# Interface replacements in a minibinder against TsaE

The binder covered a surface of TsaE made up of an exposed strand edge, a patch of phenylalanines, and an acidic loop and helix. TsaE is a tRNA threonylcarbamoyladenosine biosynthesis protein, here from the Terrabacteria group. All structures and binding outcomes below were predictions drawn from models of the interface, not measurements.

Target sequence: MKYIFISKSSEETKRVAERLAGFLFPGAVITLDGPLGSGKTTFVGGVAKGLDILERVISPTFNIMKCYFEARLPMFHIDAYRLENRDSELGLEEFIEGEGVTLIEWPDYIKPLIPASHLRIVIKALDENSRRITFENIGSAYEQVIKSLKETENV

Starting minibinder, 63 residues: MSSLEIQKELIEEMAKSSPKKSKKLKKELMREIPKSRPSKEEFNEISSYFYKNLGVVLLIEVQ

Predicted structure:
């Protein structure tokens, strides 16, 4: 199942991500695909707000993962850009397989660690301010999440 | 035994174990960290202990 949302600003991107956070559950895994500057970290900031995270979300540019435990659900923000595809011995799978919400930027760099069932998000720039955000259920666990998010489009 | 004490014991055991056993212990450590839901200060203590005993940096930061 796929859902396509057209965002016209970074604020709209944050708001749809915040709404999505309301439907996430312990152990949810989300991948974020898109080029540099596409809005991946902005999207993570929206999810963080929806999880009642008070800290500012910035890309883990030199860290692999940032963990936010003071939240409605723990959030694990992974930026895999600096990882090689074969670096599975870092122990990240124990967080990904855990009971937090995991958001993964640049998921192709850690593809073996990504669960068969996950929510795939693709962000493409349409112009300077507009983005096409595609939400895709991979496997079986995220169809209801996508349906619920789609129902909020007219609110 | 507190979760921090468990984590320190795992690190100490890793430092004196074979590579195969140390890999299993690291998996246990990585499972224990999120369960403990550490504050930033608690995690910094564990991260420093890991470095002191193993000479390797954890690539994880708690906010």
């Amino acid at each position: 199942m796929k859902y396509i949302f057209i965002s016209k600003s970074s604020e709209e991107t944050k708001r749809v991500a915040e709404r999505l956070a309301g439907f996430l559950f312990p152990g949810a895994v989300i991948t974020l695909d898109g080029p540099l500057g596409s809005g991946k970290t902005t999207f993570v900031g929206g999810v963080a707000k929806g999880l009642d995270i008070l800290e500012r979300v910035i890309s883990p540019t030199f860290n692999i993962m940032k963990c936010y435990f003071e939240a409605r659900l723990p959030m694990f923000h992974i930026d895999a850009y600096r990882l090689e595809n074969r670096d599975s011995e870092l122990g990240l799978e124990e967080f990904i397989e855990g009971e937090g919400v995991t958001l993964i930027e640049w998921p192709d760099y850690i593809k073996p660690l990504i669960p068969a069932s996950h929510l795939r998000i693709v962000i493409k720039a349409l112009d300077e301010n507009s983005r096409r955000i595609t939400f895709e259920n991979i496997g079986s666990a995220y169809e209801q999440v996508i349906k619920s998010l789609k129902e909020t489009e007219n609110v | 035994m507190s979760s921090l004490e468990i984590q320190k014991e795992l690190i100490e055991e890793m430092a004196k174990s074979s590579p195969k056993k140390s890999k299993k212990l690291k998996k246990e450590l990585m499972r224990e960290i999120p369960k403990s839901r550490p504050s930033k200060e608690e995690f910094n203590e564990i991260s420093s202990y890991f470095y002191k005993n193993l000479g390797v940096v954890l690539l994880i930061e708690v906010q």

At the start, binder residues 59 to 63 paired with the backbone of target Ile64 to Cys67. The binder's second helix and the loop after it lay across target Glu94, Phe95 and Phe69. Each trial altered the incumbent, the best design up to that point, and was compared with it.

Trial 1. P34L replaced a helix proline lying against target Phe69 and Phe95, and L59P a loop leucine that touched and hydrogen-bonded to target Ile64. Predicted affinity increased, and both were kept. Leu34 also reached target Phe76 and Glu94, while Pro59 added contact with target Leu90 and a backbone hydrogen bond to Met65. Better filling of the aromatic patch or a stiffer entry to the strand could have been responsible.

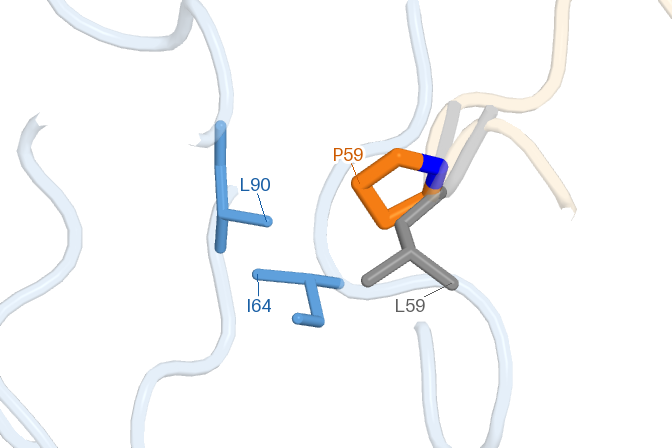
L59P beside target Ile64 and Leu90, with the old side chain gray, the new one orange and target residues blue. Dashes in these pictures mark polar contacts in a single prediction; the text goes by what most predictions agree on, which may be fewer bonds.

Trial 2. K23F changed a helix lysine with no lasting target contact, and R37E a loop arginine resting on target Phe69. The pair was predicted to be damaging and was dropped. Phe23 met target Glu89, and Glu37 stayed on Phe69. The contacts did not explain the loss, though giving up positive charge near an acidic surface may have contributed.

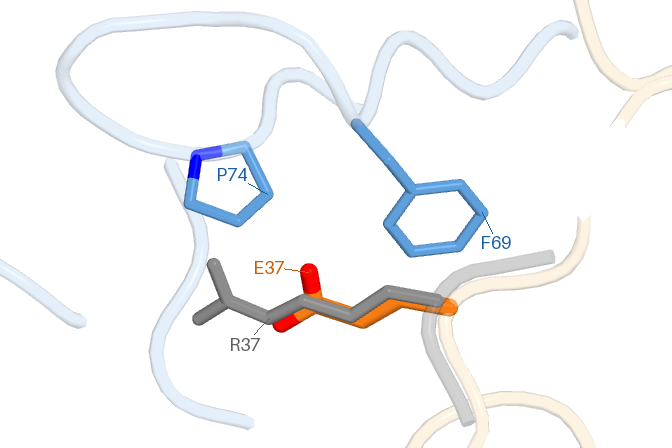
R37E with target Phe69 and Pro74.

Trial 3. M30F replaced the helix methionine over target Gly91, Glu94 and Phe95, while L34A shortened the leucine in the aromatic patch. Predicted affinity decreased, so the incumbent stood. Phe30 added target Leu90, but Ala34 retained only Phe95, losing Phe69, Phe76 and Glu94. Alanine probably left the patch underfilled.

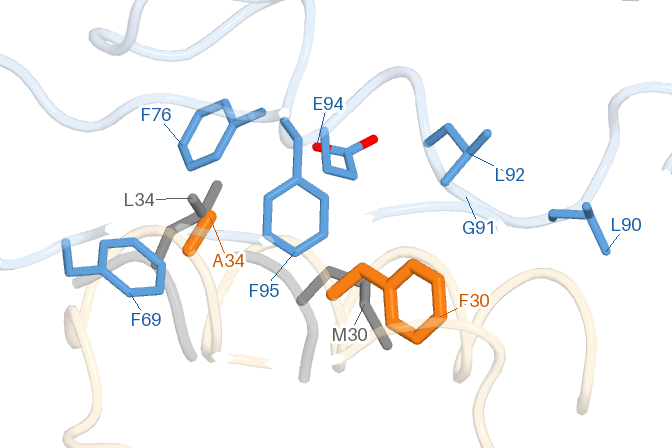
M30F and L34A among target Phe69, Phe76, Leu90, Glu94 and Phe95.

Trial 4. M30F was paired with Q63V, at the terminal glutamine that touched target Lys66 and Tyr68. This combination was predicted to be advantageous and became the incumbent. Phe30 again reached target Leu90, and Val63 added target Glu55 while keeping the earlier contacts and a backbone bond to Cys67. Valine's preference for extended backbones and the larger ring at 30 may both have helped. The result also pointed to L34A as the likelier liability in trial 3.

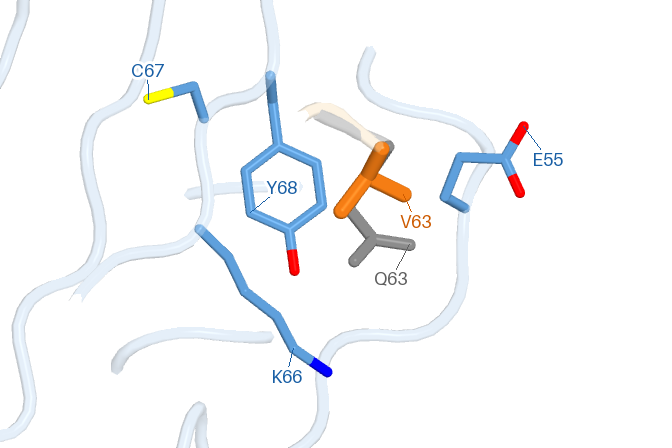
Q63V with target Glu55, Lys66, Cys67 and Tyr68.

Trial 5. L34K replaced the leucine touching target Phe69, Phe76, Glu94 and Phe95, and R37S the arginine against target Phe69 and Pro74. Predicted affinity decreased sharply, and neither was kept. Lys34 hydrogen-bonded to the backbone of target Glu94 but touched only Phe95 among the rings, and Ser37 lost target Pro74. A charge in the hydrophobic patch was a plausible cost, perhaps compounded by the smaller loop residue.

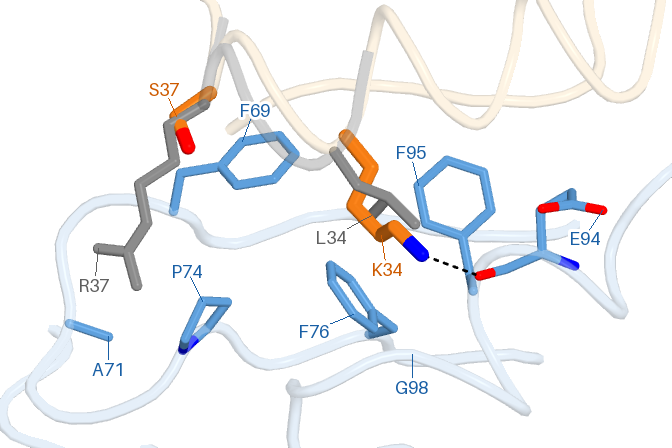
L34K and R37S near target Phe69, Pro74, Phe76, Glu94 and Phe95.

Trial 6. F30R exchanged the ring covering target Leu90, Gly91, Glu94 and Phe95, and I60F the strand isoleucine against target Met65 and Phe95. Together they were predicted to be damaging, leaving the incumbent unchanged. Arg30 formed a salt bridge with target Glu94 but left Leu90. Phe60 kept the same partners, while binder Pro59 lost its backbone bond to target Met65. Weaker nonpolar packing or a disturbed strand may have outweighed the new charge pair.

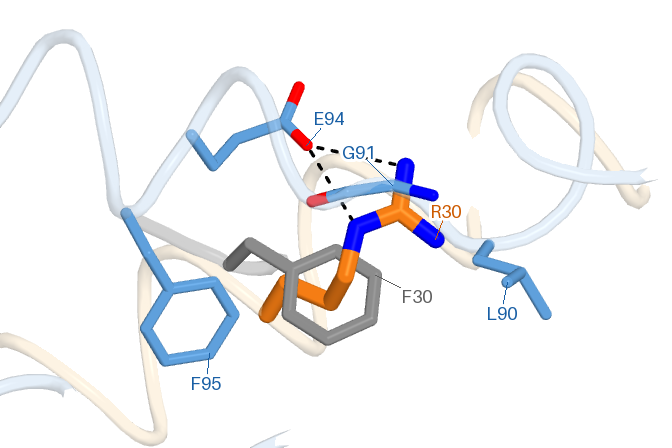
F30R with target Leu90, Gly91, Glu94 and Phe95.

Trial 7. K27R and R31E altered helix residues that both met target Glu94, Lys27 by packing and Arg31 through a salt bridge. A decrease in predicted affinity ruled the pair out. Arg27 formed salt bridges with target Glu94 and Glu97, whereas Glu31 had no persistent partner. Repulsion between Glu31 and the acidic target helix was a likely cause.

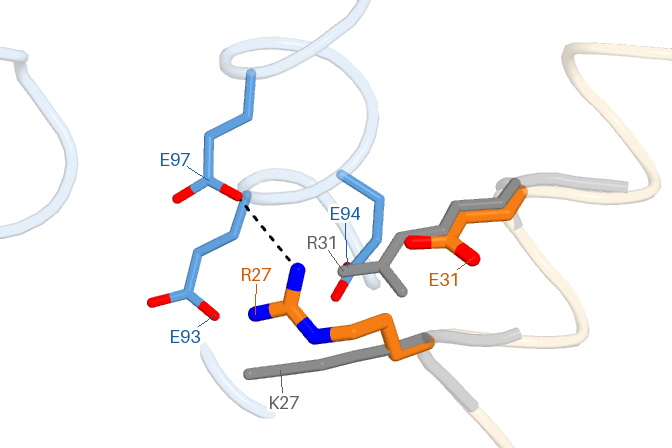
K27R and R31E facing target Glu93, Glu94 and Glu97.

Trial 8. V62W enlarged the strand valine that sat against target Phe69. It was predicted to be severely damaging and was discarded. Trp62 kept that contact and added target Glu70, and binder Lys23 gained a salt bridge to target Glu89. These gains did not account for the outcome, but the indole may have been too bulky for a site that suited valine.

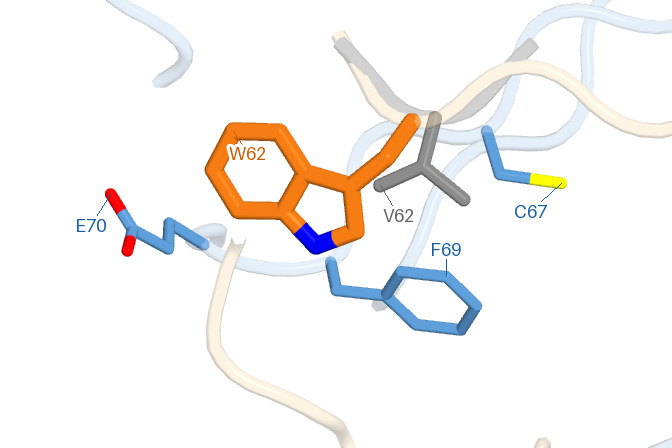
V62W beside target Cys67, Phe69 and Glu70.

Trial 9. K26Q replaced a helix lysine hydrogen-bonded to the backbone of target Ser88, and K35R one with no regular target contact. Predicted affinity increased, and both entered the incumbent. Gln26 bonded to the backbone of target Leu90, while Arg35 remained unengaged. The shifted hydrogen bond may have seated the helix better, although neither replacement was tested alone.

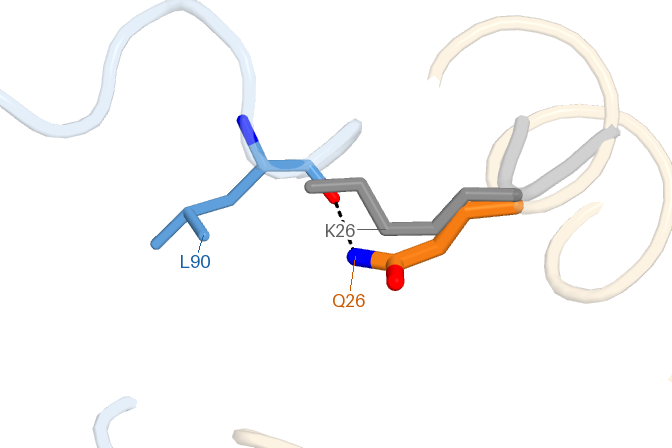
K26Q near target Leu90, with the old binder laid onto the new pose.

Trial 10. K27T shortened a lysine that lay along target Gly91 and Glu94 and formed a salt bridge with Glu93. The replacement was predicted to be damaging, so Lys27 stayed. Thr27 touched only target Glu94. The loss of reach and charge probably mattered, and threonine is also a poorer helix former.

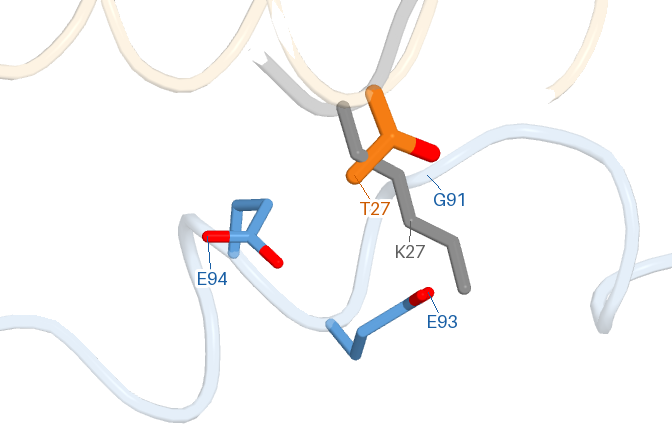
K27T with target Gly91, Glu93 and Glu94.

Trial 11. K23E reversed the charge of a lysine now paired with target Glu89, and Q26V replaced the glutamine bonded to the backbone of target Leu90. Predicted affinity decreased, and the incumbent held. Glu23 made no stable contact, and Val26 only grazed target Leu90. Either lost polar interaction could have explained the decline.

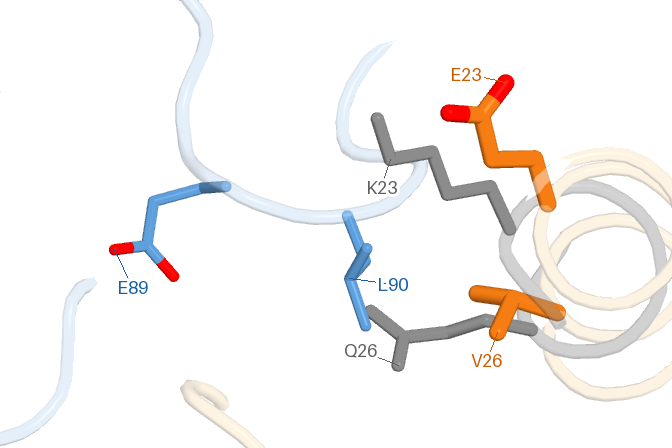
Q26V and K23E beside target Glu89 and Leu90.

Trial 12. R37W put an indole in place of the loop arginine on target Phe69. With predicted affinity decreasing, it was set aside. Trp37 touched both target Phe69 and Pro74, so its packing offered no explanation. Every replacement tried here had removed a positive charge, which may have complemented the acidic surface.

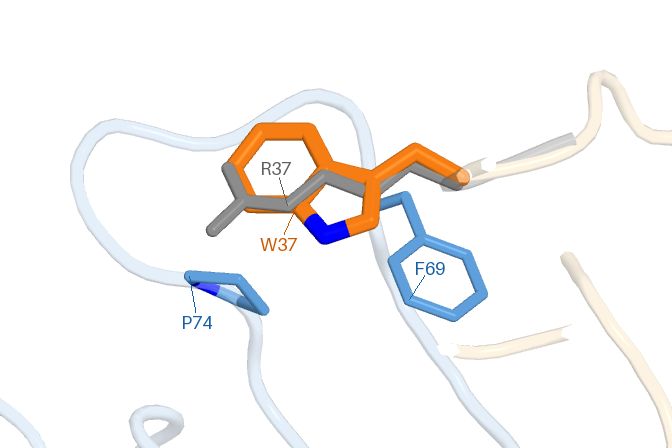
R37W with target Phe69 and Pro74.

Trial 13. P59Y replaced the proline just before the binder strand, then backbone-bonded to target Ile64. The change was predicted to be damaging, and proline was retained. Tyr59 leaned on target Ile64 and made backbone bonds to both Ile64 and Met65. Since its contacts looked no poorer, proline's value may have lain in restraining the backbone.

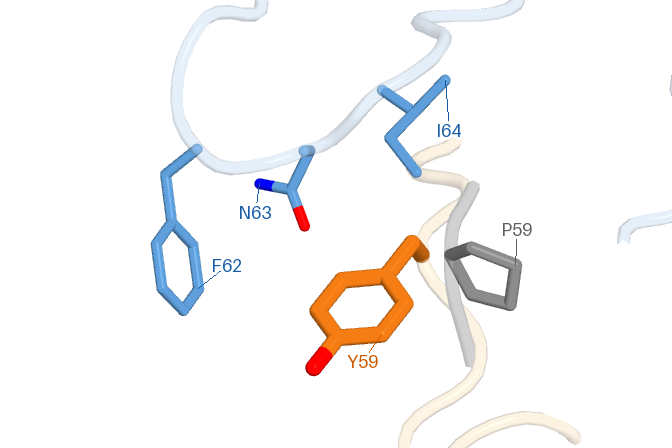
P59Y near target Phe62, Asn63 and Ile64.

Trial 14. I33V trimmed a helix isoleucine in contact with target Phe69. Predicted affinity increased, and valine was carried forward. Val33 touched target Phe95 as well as Phe69, suggesting that the smaller side chain settled more easily against the rings.

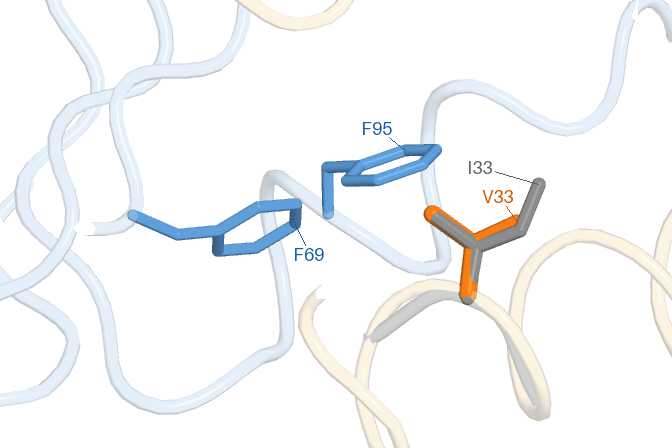
I33V with target Phe69 and Phe95.

Trial 15. F30L replaced the ring over target Gly91, Glu94 and Phe95, and V33P the valine against target Phe69 and Phe95. A large decrease in predicted affinity followed, and both were rejected. Leu30 merely brushed target Gly91, and Pro33 lost its hold on the target. Much of the helix's nonpolar contact was gone, and proline may also have distorted its backbone.

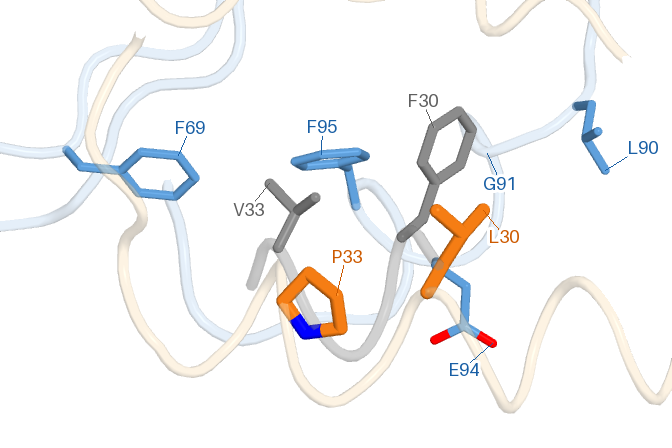
F30L and V33P among target Phe69, Gly91, Glu94 and Phe95.

Trial 16. K23L replaced the lysine that lay against target Glu89 and formed a salt bridge with it. It was predicted to be advantageous and was adopted. Leu23 still touched target Glu89 and now reached Leu90. Nonpolar packing apparently repaid the loss of the salt bridge.

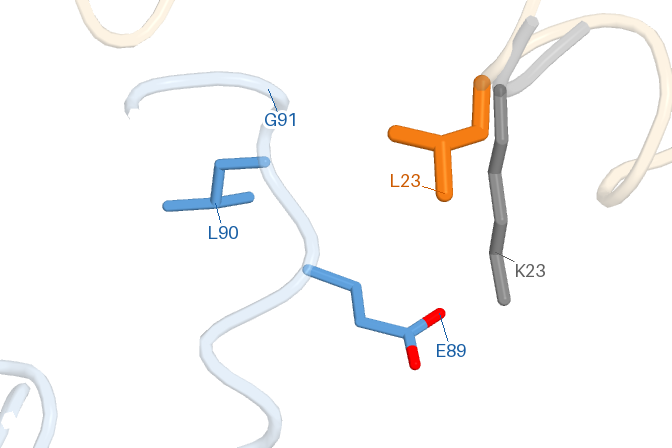
K23L beside target Glu89, Leu90 and Gly91.

The design from trial 16 was the best overall, with a confidently modelled interface and a large increase in predicted affinity over the start. It carried K23L, K26Q, M30F, I33V, P34L, K35R, L59P and Q63V.

Final sequence: MSSLEIQKELIEEMAKSSPKKSLKLQKELFREVLRSRPSKEEFNEISSYFYKNLGVVLPIEVV

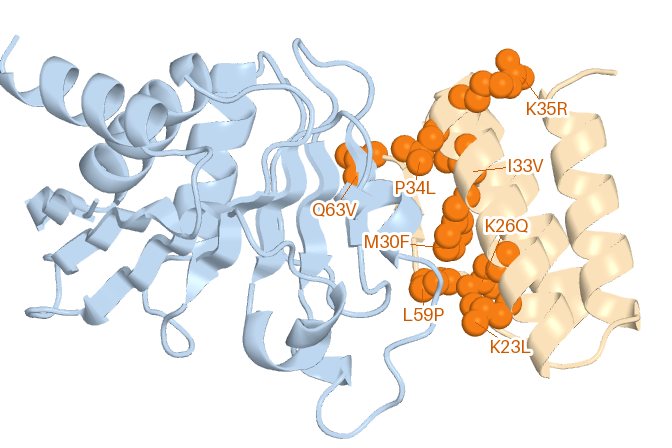
The whole final complex, with the target pale blue, the binder pale orange and side chains that differ from the start as orange spheres.

The predictions favored a binder that paired with the target's strand edge and covered its aromatic patch with hydrophobic side chains. Along target Ile64 to Cys67, this meant proline at binder position 59, compact branched residues at 60, 62 and 63, and Glu61 opposite target Lys66. Over target Phe69, Phe76 and Phe95, it meant phenylalanine at 30, valine at 33 and leucine at 34, with Arg37 alongside. Toward target Glu89 to Glu94, the favored helix offered leucine at 23, a hydrogen-bonding glutamine at 26, and long positive side chains at 27 and 31.

Single replacements argued against bulky aromatics at binder positions 37, 59 and especially 62, and against threonine at 27. Less certainly, paired replacements argued against leucine or arginine at 30, alanine or lysine at 34, proline at 33, and acidic residues at 23, 31 or 37.